Ranking minibinder variants against tRNA-guanine(15) transglycosylase

The target is tRNA-guanine(15) transglycosylase, possibly just one domain of it.

Target sequence: MNSDIRKARTIANYQFGSGAGHALFPDDATIRLSTSGRIRQILRNEERIATLRADDNQFTLGKIGALRLHAFLPHPEMRVTVNSDSAPFVLQGKTAFARHVVGVDPRIRSGDEVLVVDCEDNLLATGEACLSASELLSFDRGMGVDVRVGLYAASSSSSLGATPSDLISSSSSLNA

Starting binder sequence: GPLTERQRKDLFFKEVNKVAAKVVDLIYELVKRAERGEVSPAEHRRQISGYEAILAFLRELRN

A model of the two together, with the target as the first chain:
């Protein structure tokens, strides 16, 4: 048990930076293993924090994982910032197109799991960067971030009338 | 045809991530051995420190 959480934290520290493992995976997180005994998912209170891809040993984030990482990493780390016109669509889980990107953590590479934010650094979504940081800022068409999870998507119980900041401030799993 | 600069960088980072995955597996195996008492505390600290330094280096190569 402890060794699996330590392994997950080591992977997250490599992927997202020092300290990210503890920020993502609290001591009361549970590990779901594959049939071969490899880490597959990390959950807390039956909510998915992250999934480990077997092919490249990299995490993809659930809604709670994105909230935890966003709270831990200072702006602009792992952020792709979109303009105010596109933000409501990205919040609902729509693709973040390159032409709507107005800011990027310069360290982002194609294939990275990233946090999509608005101009006030409110978390909108998480997904996979389709382009490098320089390409995200220079391309005027095409997919910028393949959004997997929007914070206001249909699976969110607080999507009715809630803003992204309301979701973050009301999340008890991040405070416990 | 020859690979583009972006394609070359993508392949390089993919290989770096493969090496990092192997280092993580080595850390996990060392932890298991330490839990079974097969590694002294001093050797455990030494090897963990070495692996963590390697991971830090591999992360810098991605930048």
């Amino acid at each position: 048990m402890n060794s699996d959480i330590r392994k997950a934290r080591t992977i997250a520290n490599y992927q997202f930076g020092s300290g990210a493992g503890h920020a993502l995976f609290p001591d009361d997180a549970t590990i779901r293993l594959s049939t071969s005994g490899r880490i597959r998912q990390i959950l807390r209170n039956e909510e998915r924090i992250a999934t480990l891809r077997a092919d490249d040993n990299q995490f993809t984030l659930g809604k709670i994982g994105a909230l935890r990482l966003h709270a831990f990493l200072p702006h602009p780390e792992m952020r792709v910032t979109v303009n105010s016109d596109s933000a409501p669509f990205v919040l609902q889980g729509k693709t973040a197109f390159a032409r709507h990107v107005v800011g990027v953590d310069p360290r982002i590479r194609s294939g990275d799991e990233v946090l999509v934010v608005d101009c006030e650094d409110n978390l909108l979504a998480t997904g996979e960067a389709c382009l490098s940081a320089s390409e995200l800022l220079s391309f005027d068409r095409g997919m910028g971030v393949d959004v997997r999870v929007g914070l206001y998507a249909a699976s969110s119980s607080s999507s009715l009338g809630a803003t992204p900041s309301d979701l973050i401030s009301s999340s008890s799993s991040l405070n416990a | 045809g020859p690979l583009t600069e972006r394609q070359r960088k993508d392949l390089f980072f993919k290989e770096v991530n493969k090496v990092a995955a192997k280092v993580v597996d080595l850390i996990y195996e060392l932890v298991k051995r330490a839990e079974r008492g097969e590694v002294s505390p001093a050797e455990h600290r030494r090897q963990i420190s070495g692996y963590e330094a390697i991971l830090a280096f591999l992360r810098e190569l991605r930048n």

Every structure and outcome described here is a computed prediction, not a laboratory measurement.

Trial 1. With the starting binder as the baseline, what do the replacements D25S and E35N do? Binder D25 only grazes target R38, and E35, also in helix 1, has no steady partner. Result: The pair is expected to hurt greatly. No reliable pose is predicted, and the sparse original contacts do not explain why.

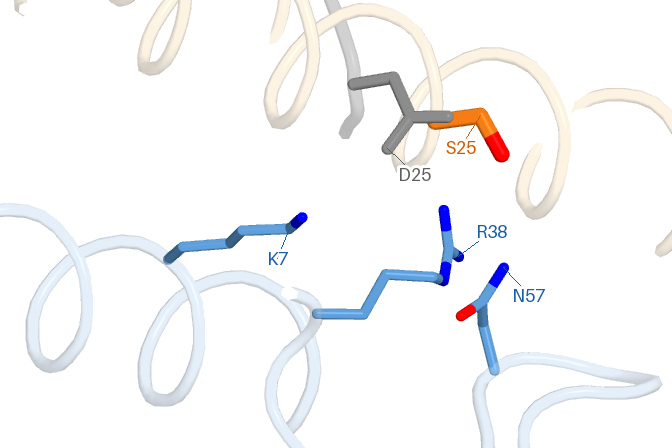
D25S near target K7, R38 and N57, with the old side chain gray, the new one orange and target residues blue. The close-ups each come from a single predicted structure, whose polar contacts are dashed; only those that persist from model to model count as bonds in the text.

Trial 2. What about F13Y, N17S and R59W together? Binder F13 rests on target R109, N17 hydrogen-bonds to target Y14, and R59 in helix 2 bonds to the backbone of target Y14 and Q15. Result: The variant is far inferior by the score, with no dependable placement. Lost hydrogen bonds around target Y14 may contribute, though no single replacement can be blamed.

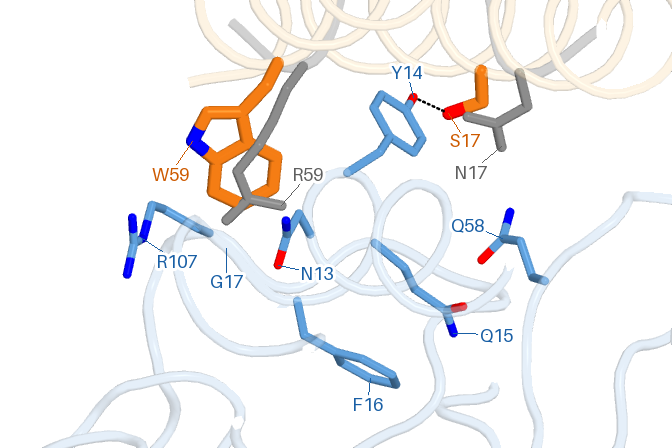
R59W and N17S near target Y14, Q15, Q58 and R107.

Trial 3. Binder L55, in helix 2, lies against target Y14. How does L55Y fare? Result: It is far inferior by the score. The binder has no clear pose, perhaps because the larger, polar-tipped ring cannot fit where leucine meets the target tyrosine.

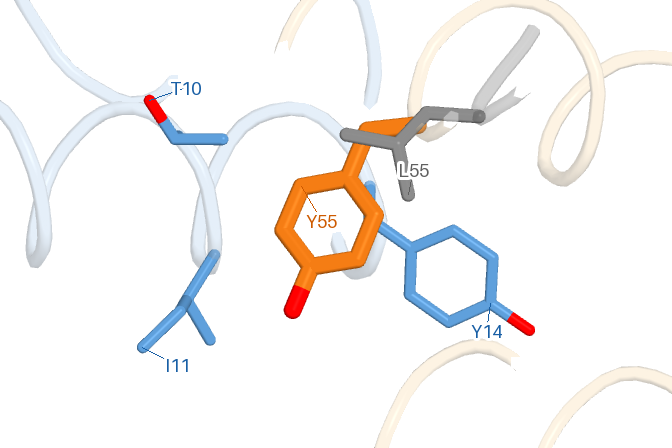
L55Y beside target T10, I11 and Y14.

Trial 4. What follows from V16Y, N17I and R59L? Binder V16 brushes target Y14, N17 hydrogen-bonds to it, and R59 bonds to its backbone. Result: These replacements are expected to hurt badly. No convincing complex forms, plausibly because isoleucine and leucine side chains cannot supply those hydrogen bonds.

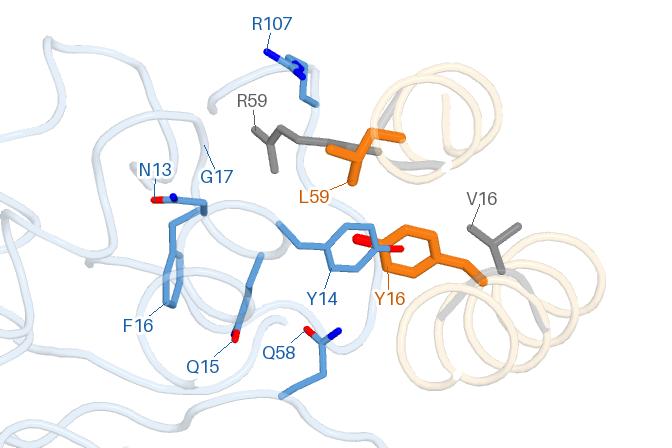
R59L and V16Y, overlaid on the baseline pose, near target Y14, Q15 and R107.

Trial 5. Binder R6, early in helix 1, forms a salt bridge with target E135. What does reversing its charge with R6D do? Result: The modelled interaction gets much stronger, and this variant becomes the baseline. Binder D6 engages target R109 through a salt bridge and a backbone hydrogen bond, and also bonds to target S132 and S134. Removing a long, positive side chain near target R109 probably outweighs placing an acid near target E135.

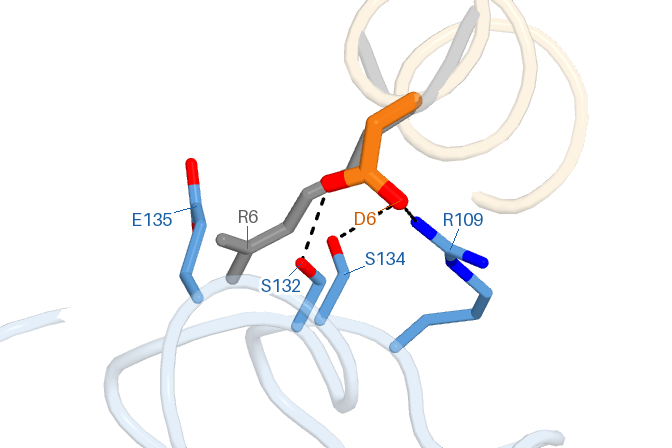
R6D among target R109, S132, S134 and E135, with the old binder overlaid on the new pose.

Trial 6. How do D6E, N17H and D25E compare? Binder D6 has the contacts just described, N17 bonds to target Y14, and D25 now pairs with target R38 and bonds to target N57. Result: The modelled interaction gets weaker. Both longer acids keep their salt bridges, but E6 loses the bonds to the target serines and H17 loses the one to target Y14. Either loss could matter.

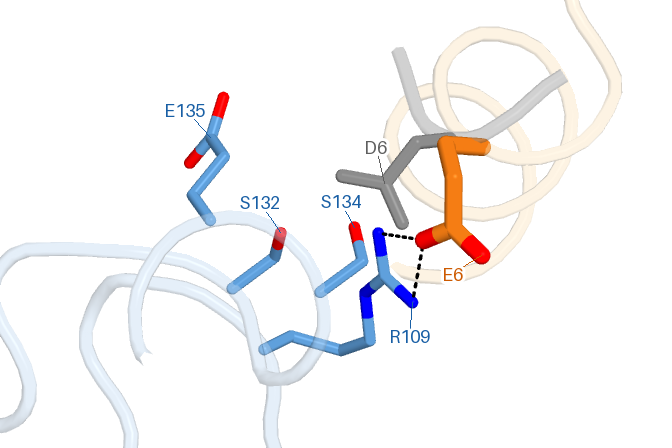
D6E among target R109, S132, S134 and E135.

Trial 7. Binder K9 skims target R109, A21 sits against target D56 with a backbone bond to target N57, and I27 leans on target K7. What comes of K9E, A21I and I27V? Result: By the score, the variant is far inferior. Binder E9 gains a salt bridge to target R109, but binder D6 and D10 lose theirs. I21 meets target N57, while V27 drops out of contact. The new acid may displace existing partners instead of adding to them.

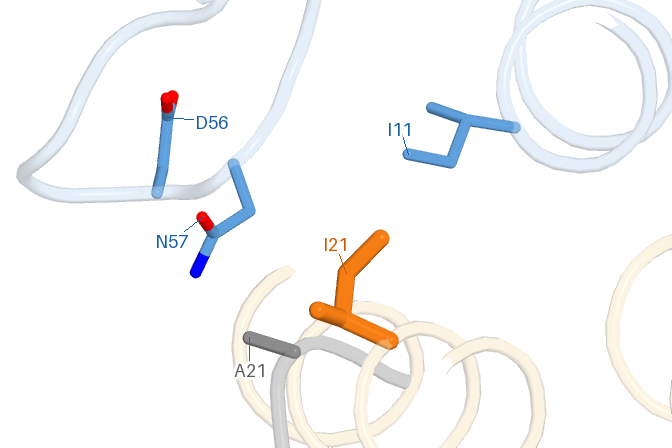
A21I near target I11, D56 and N57.

Trial 8. Do A21F, A53S and R62K help or hurt? Binder A21 adjoins target D56 and N57, A53 has no regular contact, and R62 bonds to the backbone of target Y14 and Q15. Result: They are expected to hurt. F21 presses on target I11 and N57, K62 loses the backbone bonds, and the pose shifts, breaking the bridge from binder D25 to target R38. Bulk at position 21 may be pushing the helix aside.

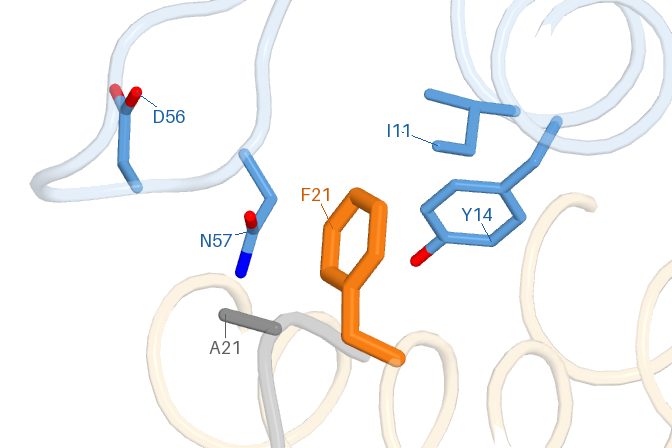
A21F near target I11, Y14, D56 and N57.

Trial 9. What happens when L55A shrinks the binder leucine that lies on target Y14? Result: The modelled interaction gets much weaker. Alanine scarcely reaches target T10 and Y14, and binder R62 loses its bond to the backbone of target Q15. Together with L55Y, this suggests a site that needs hydrophobic contact of about leucine's size.

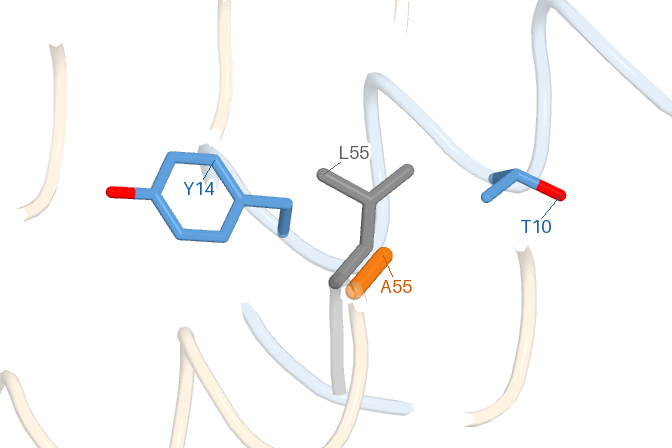
L55A beside target T10 and Y14.

Trial 10. Binder Y28 lies against target K7 and R38 and bonds to the backbone of target I39, while binder L55 and L58 both contact target Y14. Where do Y28T, L55V and L58R leave the design? Result: It is far inferior by the score and lacks a trustworthy pose. Shorter side chains and a charge in place of leucine probably disturb both patches.

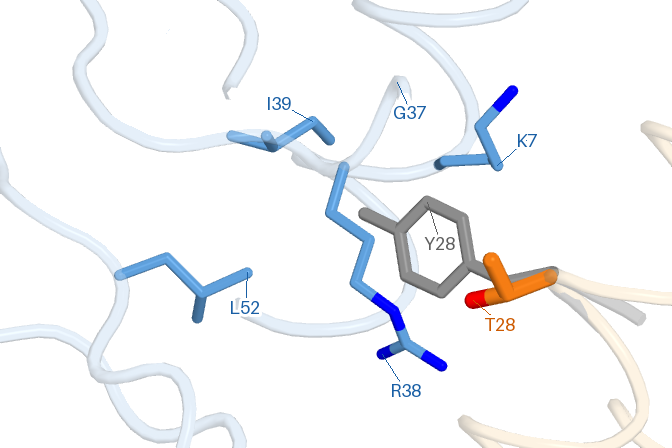
Y28T, overlaid on the baseline pose, near target K7, R38 and I39.

Trial 11. What if D10Y and D25M exchange acids for larger neutral residues? Binder D10 pairs with target R109, near target E135, and D25 engages target R38 and N57. Result: The exchange is expected to hurt severely. Y10 settles on target S110, M25 only grazes target K7, and in the shifted pose binder D6 loses its bonds to target R109. The acids may help align helix 1 with the target arginines.

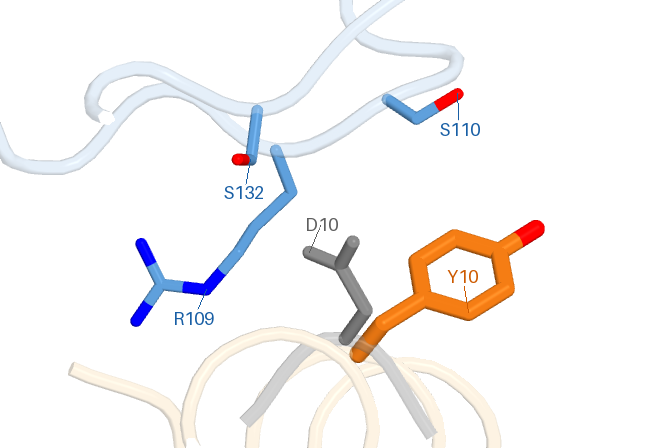
D10Y near target R109, S110 and S132.

Trial 12. How do D10H and R62Y fare, given that binder D10 pairs with target R109 and R62 bonds to the backbone of target Y14 and Q15? Result: The modelled interaction gets far weaker. Y62 stays against target Y14 and bonds through its own backbone to target R107, but H10 merely brushes target S110. Neither position 6 nor 10 now forms a salt bridge with target R109, a likely cost.

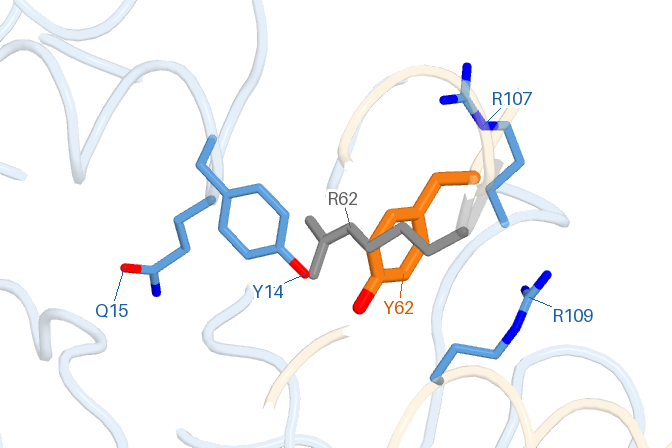
R62Y near target Y14, Q15, R107 and R109.

Trial 13. Binder A21 adjoins target D56 and N57, and Y28 contacts target K7, R38 and I39. What is the effect of A21Q with Y28A? Result: The combination is inferior by the score. Q21 rests on target N57, A28 hardly reaches target K7, and the binder shifts, losing its salt bridge to target R38. The missing ring, crowding at position 21, or both could be responsible.

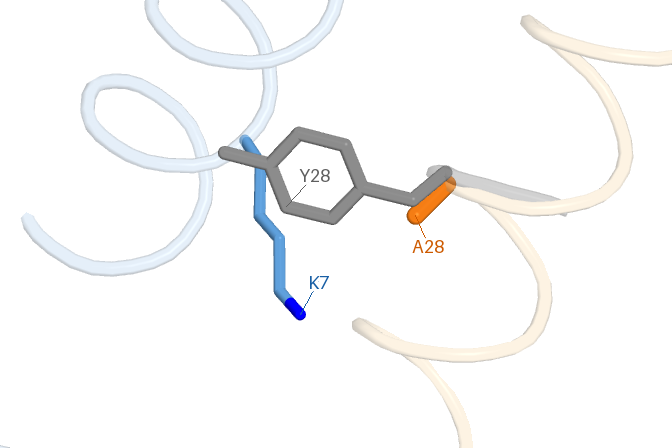
Y28A beside target K7, with the old binder overlaid on the new pose.

Trial 14. What do K14L, R59M and R62P bring? Binder K14 lightly touches target S110, while both arginines bond to the backbone of target Y14 and Q15. Result: They are expected to hurt a great deal. M59 lies along target Y14, G17 and S18 without those bonds, and L14 and P62 find no lasting partner. Packing may be a poor substitute for the hydrogen bonds, and proline may also distort the end of helix 2.

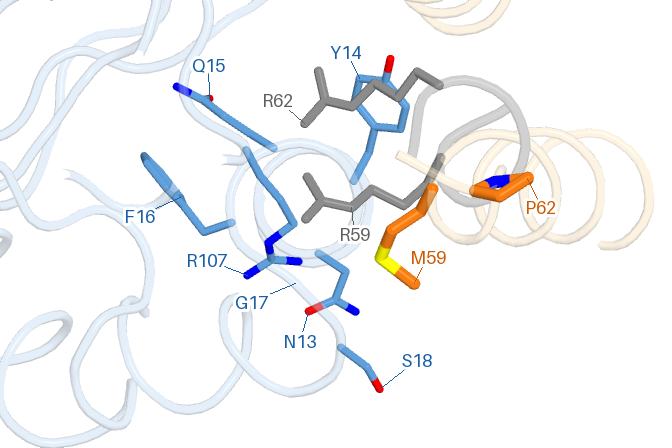
R59M and R62P near target Y14, Q15, G17 and S18.

Trial 15. Binder D6 bonds to target R109, S132 and S134, R62 bonds to the backbone of target Y14 and Q15, and the terminal N63 skims target R107. How do D6E, R62K and N63R compare? Result: The modelled interaction is essentially unchanged, and the baseline stays. E6 keeps its bonds to target R109, while K62 and R63 make only glancing contacts. The hydrogen bonds given up therefore seem dispensable, at least in this combination.

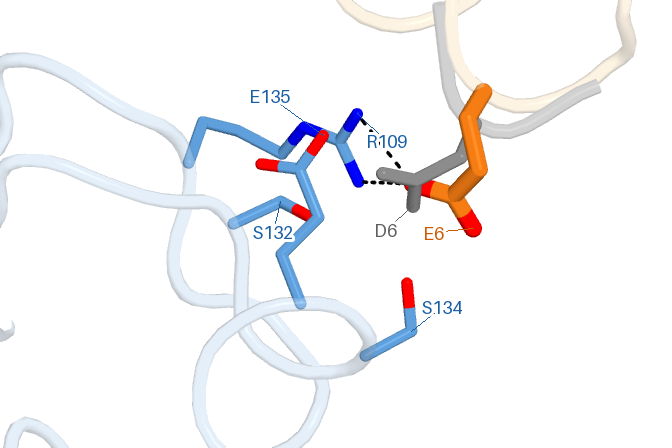
D6E beside target R109, S132, S134 and E135.

Trial 16. What about K9Q, N17I and D25E? Binder K9 grazes target R109, N17 bonds to target Y14, and D25 engages target R38 and N57. Result: This set is far inferior by the score. E25 keeps its partners and binder R62 gains a bridge to target D112, but Q9 has no steady contact, I17 cannot hydrogen-bond to target Y14, and binder D6 loses its bonds to target R109. The losses apparently dominate.

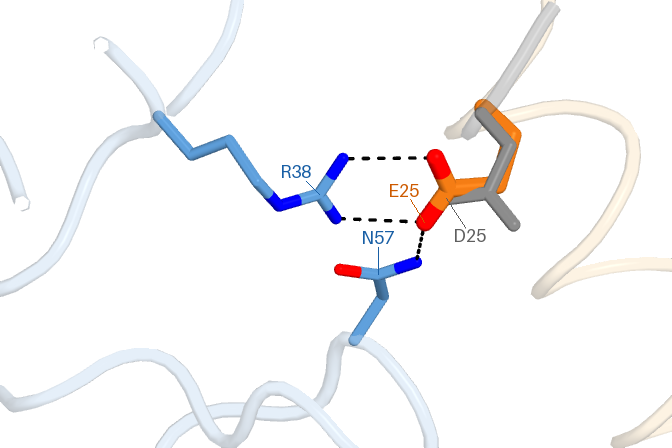
D25E beside target R38 and N57.

Trial 17. Binder F13 rests on target R109 and D112, and R45 in helix 2 has no stable partner. Do F13R and R45E help or hurt? Result: They are expected to help, and both enter the baseline. R13 still lies against target R109 despite their like charges, and adds a salt bridge to target D112 and a bond to the backbone of target R107. E45 pairs with target R6. Better charge matching is the likely reason, though the contributions cannot be separated.

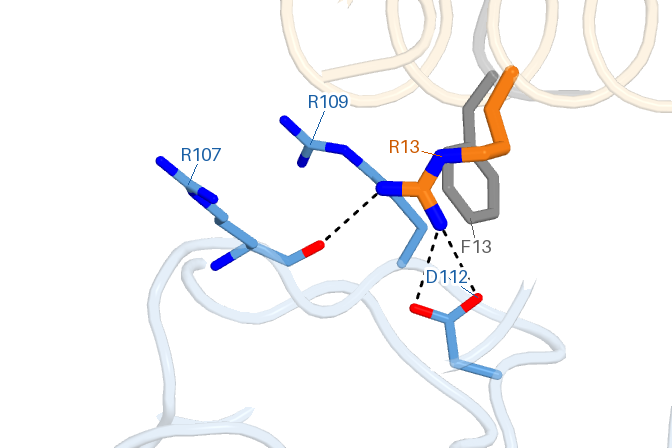
F13R among target R107, R109 and D112.

Trial 18. What follows from D6V, A21S and I48Y? In this baseline, binder D6 pairs with target R109 and contacts target S132 and S134, A21 just brushes target N57, and I48 leans on target R6. Result: The variant is superior by the score and becomes the baseline. V6 gives up the salt bridge but makes a backbone bond to target R109 and rests on target E135. S21 hydrogen-bonds to target N57. Y48 lies against target R6 and K7, bonding to their backbone and to target T10. The added hydrogen bonds may explain the gain, and position 6 evidently need not be acidic here.

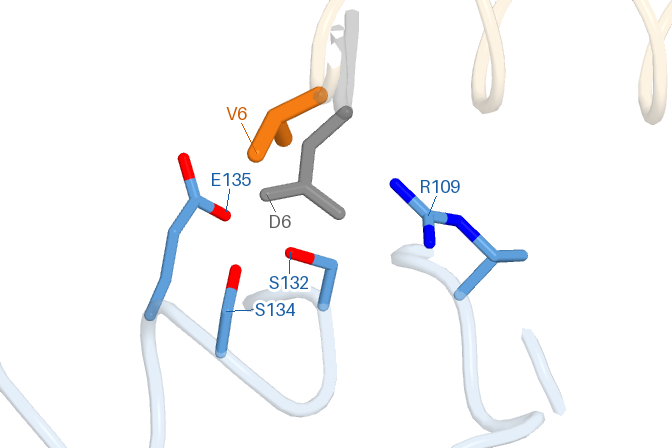
D6V among target R109, S132, S134 and E135.

Trial 19. Binder V16 skims target Y14, N17 bonds to it, and S21 bonds to target N57. How do V16W, N17T and S21D fare? Result: The modelled interaction gets weaker, so the baseline stays. W16 adds little contact, and T17 keeps the hydrogen bond. D21 bonds to target N57, but binder D25 no longer does. The new acid also sits against target D56, where like charges may repel.

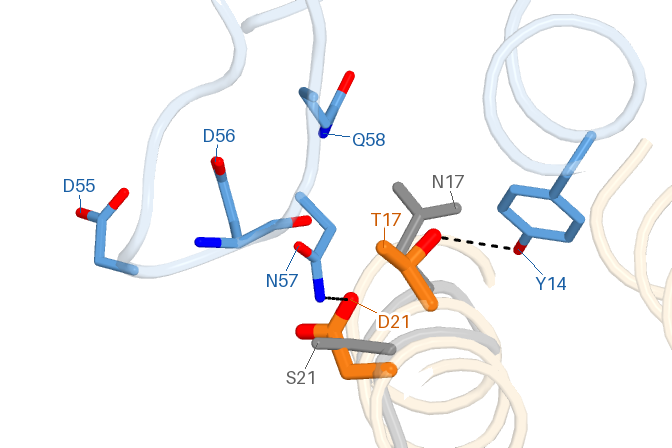
S21D and N17T near target Y14, D56 and N57.

The best design overall is the variant from trial 18, far superior to the start by the score and with a confidently predicted interface. Relative to the start, it carries R6V, F13R, A21S, R45E and I48Y.

Final binder sequence: GPLTEVQRKDLFRKEVNKVASKVVDLIYELVKRAERGEVSPAEHERQYSGYEAILAFLRELRN

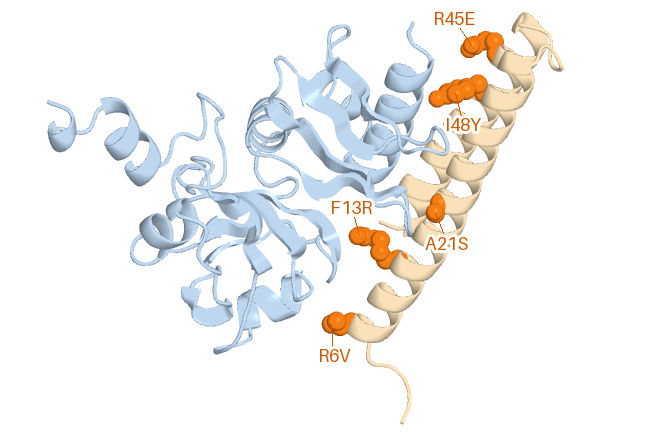
The final complex, with the target pale blue, the binder pale orange and side chains that differ from the start as orange spheres.

What, then, does this target want from a binder? Around target Y14, the predictions favor close packing supported by hydrogen bonds: leucine at binder position 55, a small polar residue such as asparagine at 17, and arginine at 59 to reach the target backbone. Leucine has the cleanest evidence, since tyrosine and alanine are each expected to hurt greatly on their own. Most other preferences are inferred from grouped replacements.

Around target R109, the predictions favor aspartate at binder position 10, arginine at 13 to pair with target D112, and a short side chain such as valine or aspartate at 6. Farther along helix 1, they favor a small residue at 21, with serine able to bond to target N57, an acid at 25 for target R38, and tyrosine at 28 against target K7 and R38. On helix 2, they favor glutamate at 45 and tyrosine at 48, both meeting target R6.

The predictions argue against arginine at binder position 6, bulky or acidic residues at 21, resizing the leucine at 55, shrinking the tyrosine at 28, and giving up the polar contacts at 10, 17, 25 or 59. They favor a new salt bridge when it adds a partner, but not when it comes at the expense of bridges already made to the same target residue.